Tuning a nanobody against an SCP2 sterol-binding domain

This site asks a binder to cover nonpolar side chains without stranding the charged ones among them. It lies on an SCP2 sterol-binding domain-containing protein from Actinomycetes, where a helix and neighbouring strands present small aliphatic groups and tyrosine rings alongside several acids and bases. Every structure and every effect on binding described here comes from a prediction model, and none has been measured.

The target sequence is: MGESKPVFGTLGFYVAMAEALNADPEWAERGKALEATMIYAYGEPINRYFYMRFEGGKVYDVTELSSLEERAAQFVVSGTGESWRAVMQKEVKPATAMATGKLKVKGKQTYLLKNMGAFTRILDVMTSLDPVYE

The starting nanobody, 114 residues long, is: QVQLVETGGGLVQPGGSLRLSCTASGFTLRLRTTTWYRQAPGKQRELVAVIQASGDRTNYTDSVRGRFTISRDNTKNMVYLQMNSLKPEDTAVYYCNVLGLRSWGQGTQVTVSS

Co-folded model of the target and the binder:
Amino acid sequence: MGESKPVFGTLGFYVAMAEALNADPEWAERGKALEATMIYAYGEPINRYFYMRFEGGKVYDVTELSSLEERAAQFVVSGTGESWRAVMQKEVKPATAMATGKLKVKGKQTYLLKNMGAFTRILDVMTSLDPVYE
Amino acid sequence: QVQLVETGGGLVQPGGSLRLSCTASGFTLRLRTTTWYRQAPGKQRELVAVIQASGDRTNYTDSVRGRFTISRDNTKNMVYLQMNSLKPEDTAVYYCNVLGLRSWGQGTQVTVSS
Repeated sequence: MGESKPVFGTLGFYVAMAEALNADPEWAERGKALEATMIYAYGEPINRYFYMRFEGGKVYDVTELSSLEERAAQFVVSGTGESWRAVMQKEVKPATAMATGKLKVKGKQTYLLKNMGAFTRILDVMTSLDPVYE
Repeated sequence: QVQLVETGGGLVQPGGSLRLSCTASGFTLRLRTTTWYRQAPGKQRELVAVIQASGDRTNYTDSVRGRFTISRDNTKNMVYLQMNSLKPEDTAVYYCNVLGLRSWGQGTQVTVSS
């Protein structure tokens, strides 16, 4: 069955991303140790917040929040709408975006540093979905 | 053995209502995000509604907001899609999908026609 391309900055994009991660054999090996709750925060002009729960690398819960304060998460990945667009359109590599602060990650630093490869890999998978823009 | 079965489709007049059911066996729906998708002839499959695993937060695509309601009965391990004020453009095969399951059921046909 064919799948439509998801729309940038929407809940449908994050459902598709979670399905792609859960189905990817390469991610099954590289991400299997990841235990985290995460919020992907899109700032101005988008102002949307997407919550994901990782258990053993798999994503079983995806939802959209109305604000960062609605639900606590162990990690928050944030950027402006333009920063997210630049990453998703492959103008900036995810690792570079995190290193330069275009995408900021807040959370327990020892866990972040130990798992930096997994965090950047999740963003790589997001860019591979090749979303449409509205 | 893990299975999803969609039921409740049928032929209905514009303005009518149908309730679709997604029955799960071999796993527990309350632990996973469940999504209804639909696919009309000649079109790509589209997301319709989402219900989160850890609560009753729901989201809808704009074309169905206010008309469709997704809900879950954890005692029966079922997810529902209540479809009200049906329009011809709602005609499609409807599928439920459970995050992490990696398979699709056969779907259930909904036809809205006078």

Residues are numbered sequentially along each chain, not by an antibody scheme. At the start, the binder's CDR1 and CDR2 lie against the target's strand around Y60 to T63, while CDR3 reaches the helix around A18 to A23. Each trial changes one binder residue in the parent, meaning the best design so far.

1. L to N at position 99. This CDR3 leucine rests between the target's helix (A18, E19) and strand (Y60, V62). The change is predicted to weaken binding, and the parent stays. The model cannot place the variant with confidence, so there are no new contacts to read. An amide is probably a poor substitute for a hydrocarbon among these partly nonpolar neighbours.

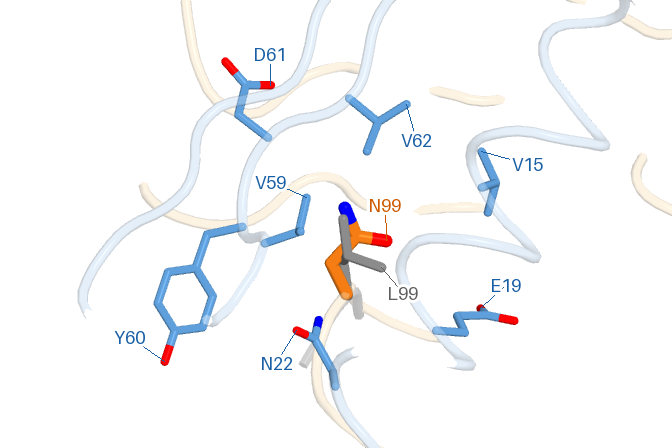
L to N at 99, overlaid on the parent's pose near target E19, Y60 and V62, with the old side chain gray, the new one orange and target residues blue. Each close-up shows one of several predicted models, with close polar atoms joined by dashes; the text follows the consensus of the predictions, so the two can differ.

2. Q to M at position 52. The glutamine, in CDR2, touches the target's T63. Predicted affinity increases greatly, and this variant becomes the parent. Methionine keeps T63 and also reaches target Y51, D61 and R71, probably because a flexible nonpolar chain can settle against the ring and the carbon portions of the polar residues. Elsewhere, binder D56 gains a salt bridge to target R71, and the backbone of binder G100 a hydrogen bond to target E19.

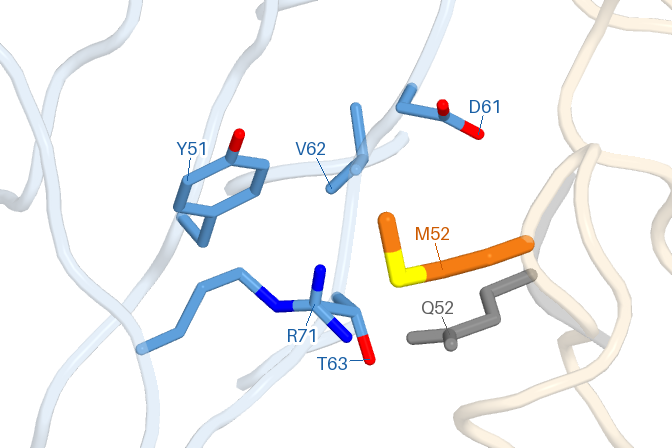
Q to M at 52, with target Y51, D61, T63 and R71.

3. G to E at position 100. This CDR3 glycine makes the backbone hydrogen bond to target E19. The variant is much less likely to bind, by the model, and is dropped. No reliable pose emerges. The loop may not accommodate a side chain here, and a carboxylate near E19 could add repulsion.

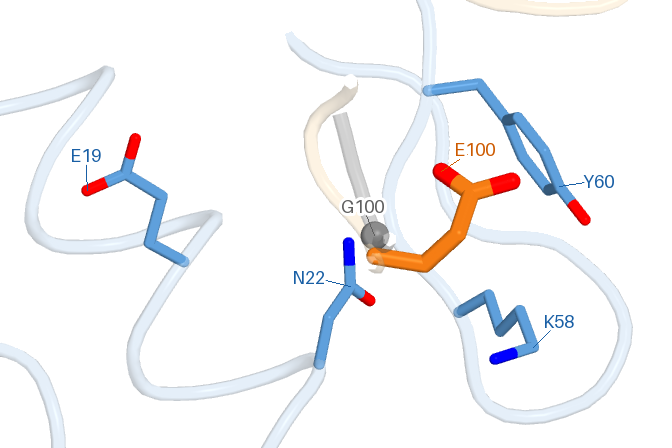
G to E at 100, with target E19, N22, K58 and Y60.

4. D to G at position 56. The CDR2 aspartate forms the salt bridge with target R71. Predicted affinity is essentially unchanged, and the parent keeps D56. Glycine makes no lasting contact with the target, and the backbone hydrogen bond from binder L31 to target R53 also disappears. In this parent the salt bridge seems dispensable, perhaps because water competes well for both charges.

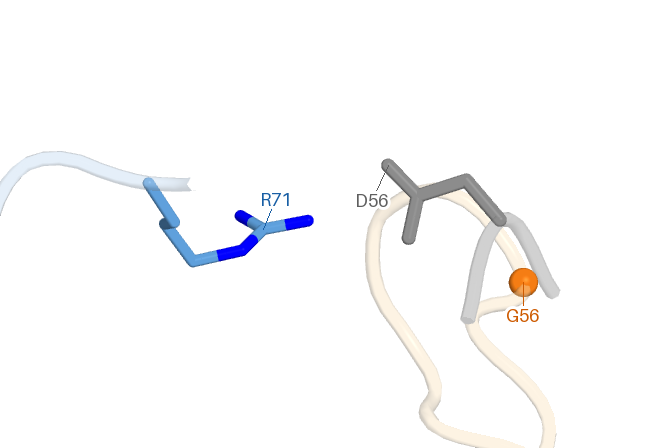
D to G at 56, with target R71.

5. T to Y at position 33. This CDR1 threonine pairs backbone to backbone with target Y60, and hydrogen bonds to D61 and the backbone of V62. The model predicts weaker binding, so threonine stays. Tyrosine preserves the backbone pairing and spreads across target A18 and V59 to V62, but loses the other hydrogen bonds. Binder L99 also loses touch with target A18 and E19, which suggests that the ring crowds it.

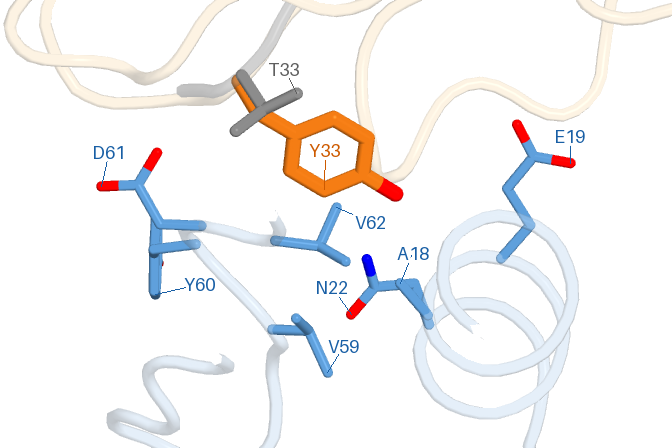
T to Y at 33, with target A18 and V59 to V62.

6. L to R at position 99. In the current parent, the leucine contacts target A18, E19, V59, Y60 and D61. Predicted affinity decreases sharply, and the change is discarded. The variant has no dependable placement. Acids lie nearby, but a long, charged side chain probably cannot occupy the space that leucine fills between helix and strand.

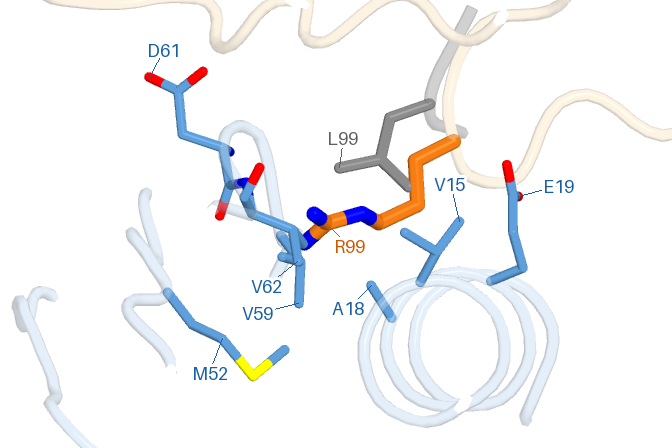
L to R at 99, overlaid on the parent's pose, with target A18, E19, V59 and D61.

7. T to N at position 33. The threonine's hydrogen-bond partners are again target Y60, D61 and V62. This variant is far less likely to bind, by the model, and the parent stands. Asparagine keeps the bonds to the Y60 and V62 backbones but only rests against D61. Both replacements lose the D61 hydrogen bond, so threonine's hydroxyl geometry probably matters, although that does not explain why asparagine fares so poorly.

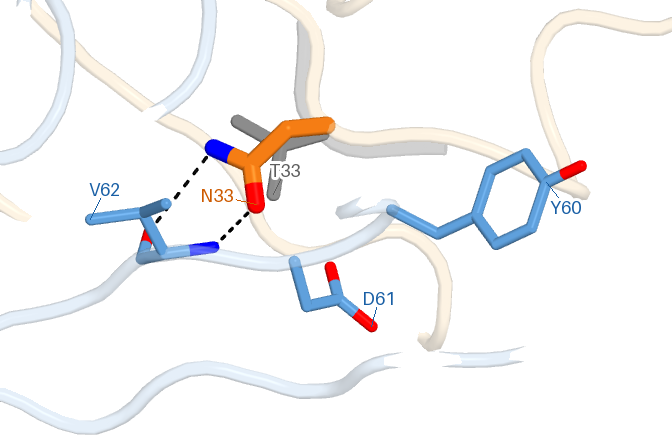
T to N at 33, with target Y60, D61 and V62.

8. G to A at position 100. The glycine meets target E19 through its backbone. Adding a methyl group is predicted to weaken binding greatly, so glycine stays. Alanine touches target K58 and Y60 in place of E19. Some contacts form elsewhere, but in CDR2, M52 leaves target Y51 and D56 loses its salt bridge. Even this small side chain appears to shift how the whole nanobody sits.

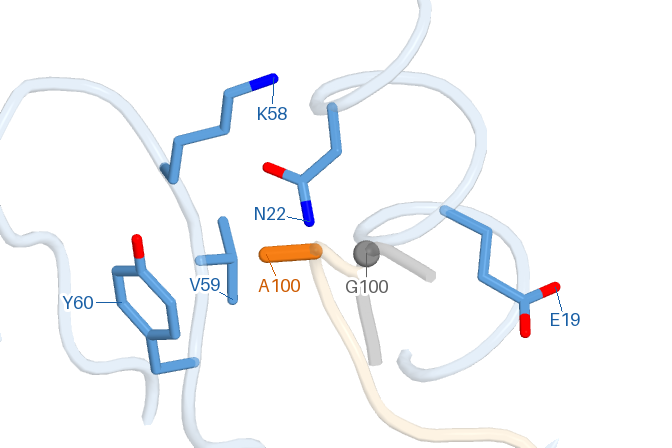
G to A at 100, with target E19, K58 and Y60.

9. A to K at position 53. The backbone of this CDR2 alanine hydrogen bonds to target D61. Predicted affinity falls steeply, and alanine is retained. The model settles on no trustworthy arrangement. Lysine could in principle pair with D61, but it may be too long for so close an approach, and the target's R53 could repel it.

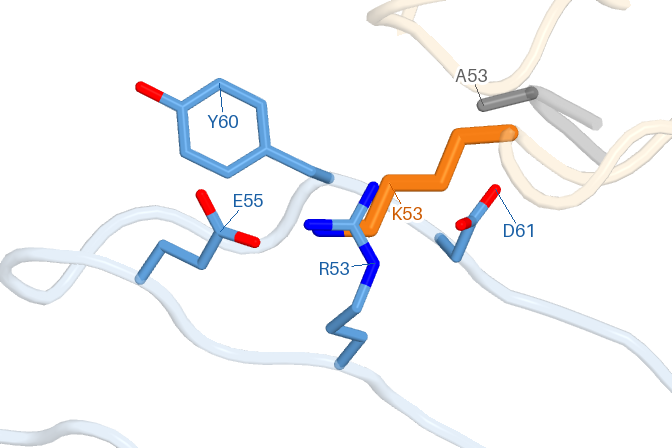
A to K at 53, overlaid on the parent's pose, with target R53, E55, Y60 and D61.

10. R to E at position 102. This CDR3 arginine leans on target A23. Reversing its charge is predicted to weaken binding substantially, and the variant is set aside. Glutamate holds no persistent contact with the target, and the bond from binder G100 to target E19 goes too. A negative charge plausibly suits this acidic stretch of the target poorly.

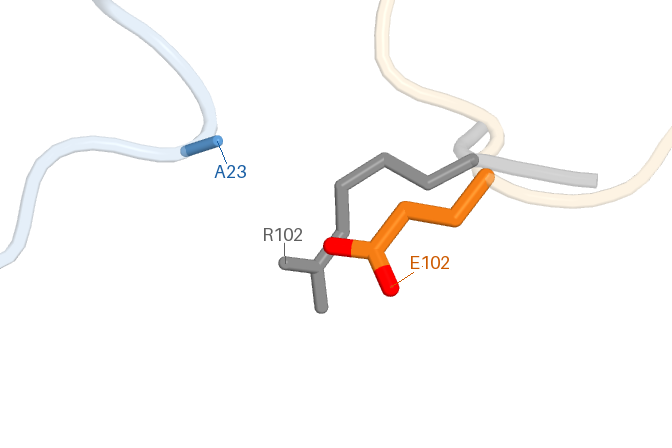
R to E at 102, with target A23.

11. G to Y at position 100. The parent's glycine still offers only its backbone to target E19. The model rates the variant much less likely to bind, and it is not kept. Its pose is uncertain. With acidic, small and aromatic replacements all faring badly, the likely requirement is glycine itself, for its lack of bulk or its backbone freedom.

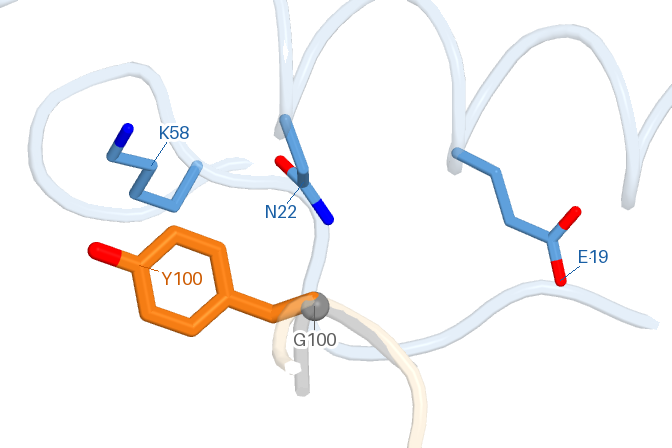
G to Y at 100, with target E19, N22 and K58.

12. L to Y at position 99. The leucine spans target A18 and E19 on the helix and V59 to D61 on the strand. Predicted affinity decreases greatly, leaving the parent in place. No convincing pose is found. Together with asparagine and arginine, tyrosine suggests that this space needs a nonpolar side chain of about leucine's size and shape.

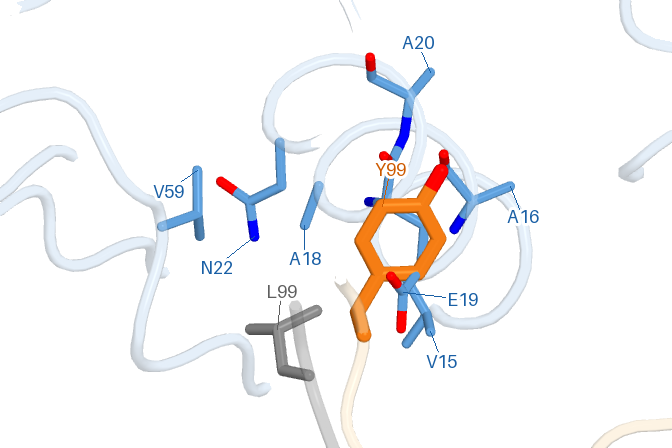
L to Y at 99, overlaid on the parent's pose, with target V15, A18, E19 and V59.

13. M to Y at position 52. The methionine lies against target Y51, D61, T63 and R71. The change is predicted to weaken binding severely, so methionine remains. The model cannot dock this variant reliably. A rigid ring probably cannot follow a contour that admits the slender glutamine and methionine chains.

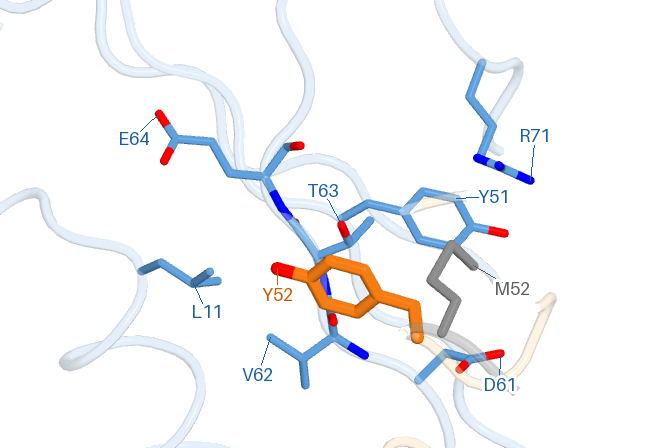
M to Y at 52, overlaid on the parent's pose, with target Y51, D61, T63 and R71.

14. R to Y at position 32. This CDR1 arginine lies against target Y60. The change is predicted to strengthen binding, and the variant becomes the parent. Tyrosine touches the same residue, perhaps with a better ring-to-ring fit, and binder T33 now nestles against target V62. The backbone hydrogen bonds from binder L31 to target R53 and from binder G100 to target E19 both lapse, so neither seems essential.

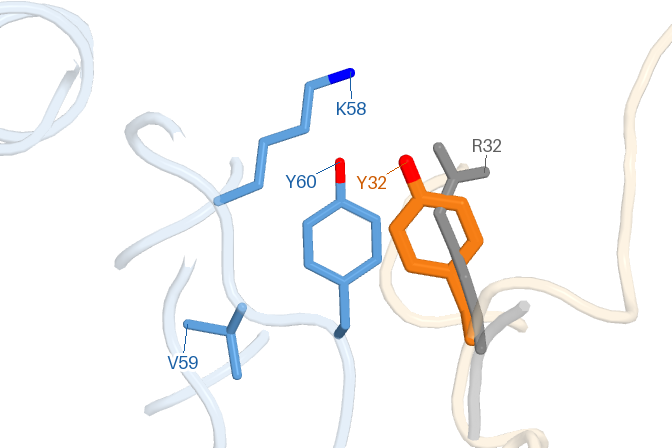
R to Y at 32, with target K58, V59 and Y60.

15. D to G at position 56, now in the parent carrying Y32. The aspartate again pairs with target R71. Predicted affinity decreases sharply, and D56 is kept. No well-defined pose results, although the same change was neutral in trial 4. The two parents differ only at position 32, so the value of D56 appears to depend on context, for reasons the contacts do not reveal.

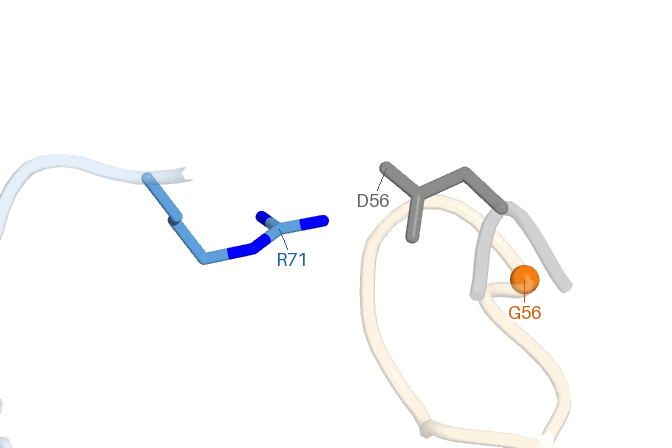
D to G at 56, overlaid on the parent's pose, with target R71.

16. L to R at position 31. This CDR1 leucine touches target Y60. The variant is more likely to bind, by the model, and is carried forward. Arginine keeps that contact, adds a hydrogen bond to Y60 and restores the backbone hydrogen bond to target R53. Its long chain probably lets it lie along the ring while offering a polar tip that leucine lacks.

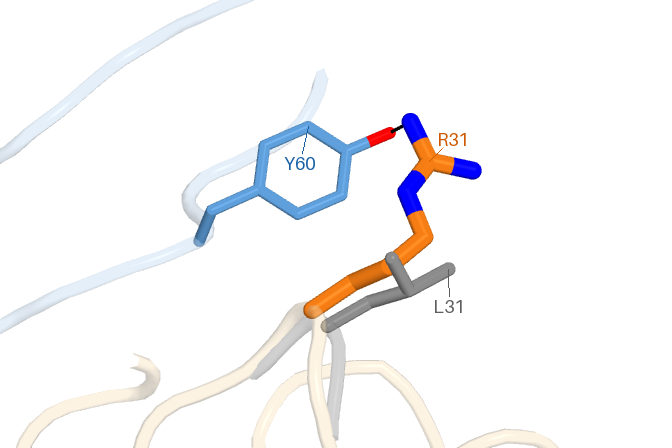
L to R at 31, with target Y60.

The best design comes from trial 16 and carries Q to M at position 52, R to Y at position 32 and L to R at position 31. Its interface is modelled with confidence, and it is predicted to bind much more strongly than the starting nanobody.

Its sequence is: QVQLVETGGGLVQPGGSLRLSCTASGFTLRRYTTTWYRQAPGKQRELVAVIMASGDRTNYTDSVRGRFTISRDNTKNMVYLQMNSLKPEDTAVYYCNVLGLRSWGQGTQVTVSS

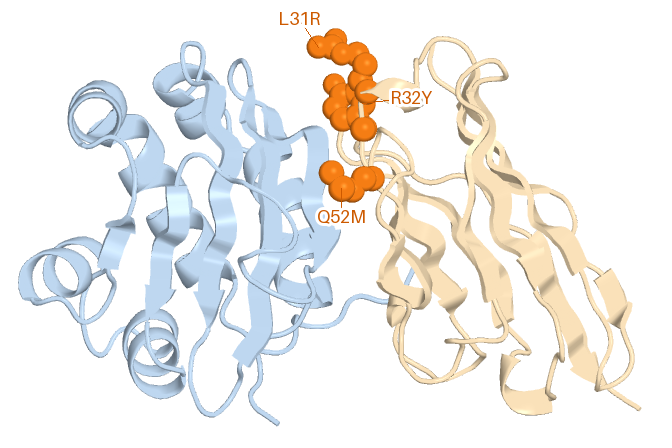
The final complex, with the target pale blue, the binder pale orange and the side chains that differ from the start as orange spheres.

The predictions favor a binder that follows the target's strand from Y60 to T63 closely. On the binder, that means arginine at 31 and tyrosine at 32 against target Y60, threonine at 33 to hydrogen bond along the strand, and a flexible, nonpolar methionine at 52 reaching target Y51 and R71. Toward the helix, they favor leucine at 99, glycine at 100 and arginine at 102. Alanine at 53 and aspartate at 56 are best retained, the latter especially alongside Y32. The model disfavors aromatic bulk at 33, 52 and 99, asparagine at 33, polar or charged replacements at 99, lysine at 53, an acid at 102, and every side chain tried at 100.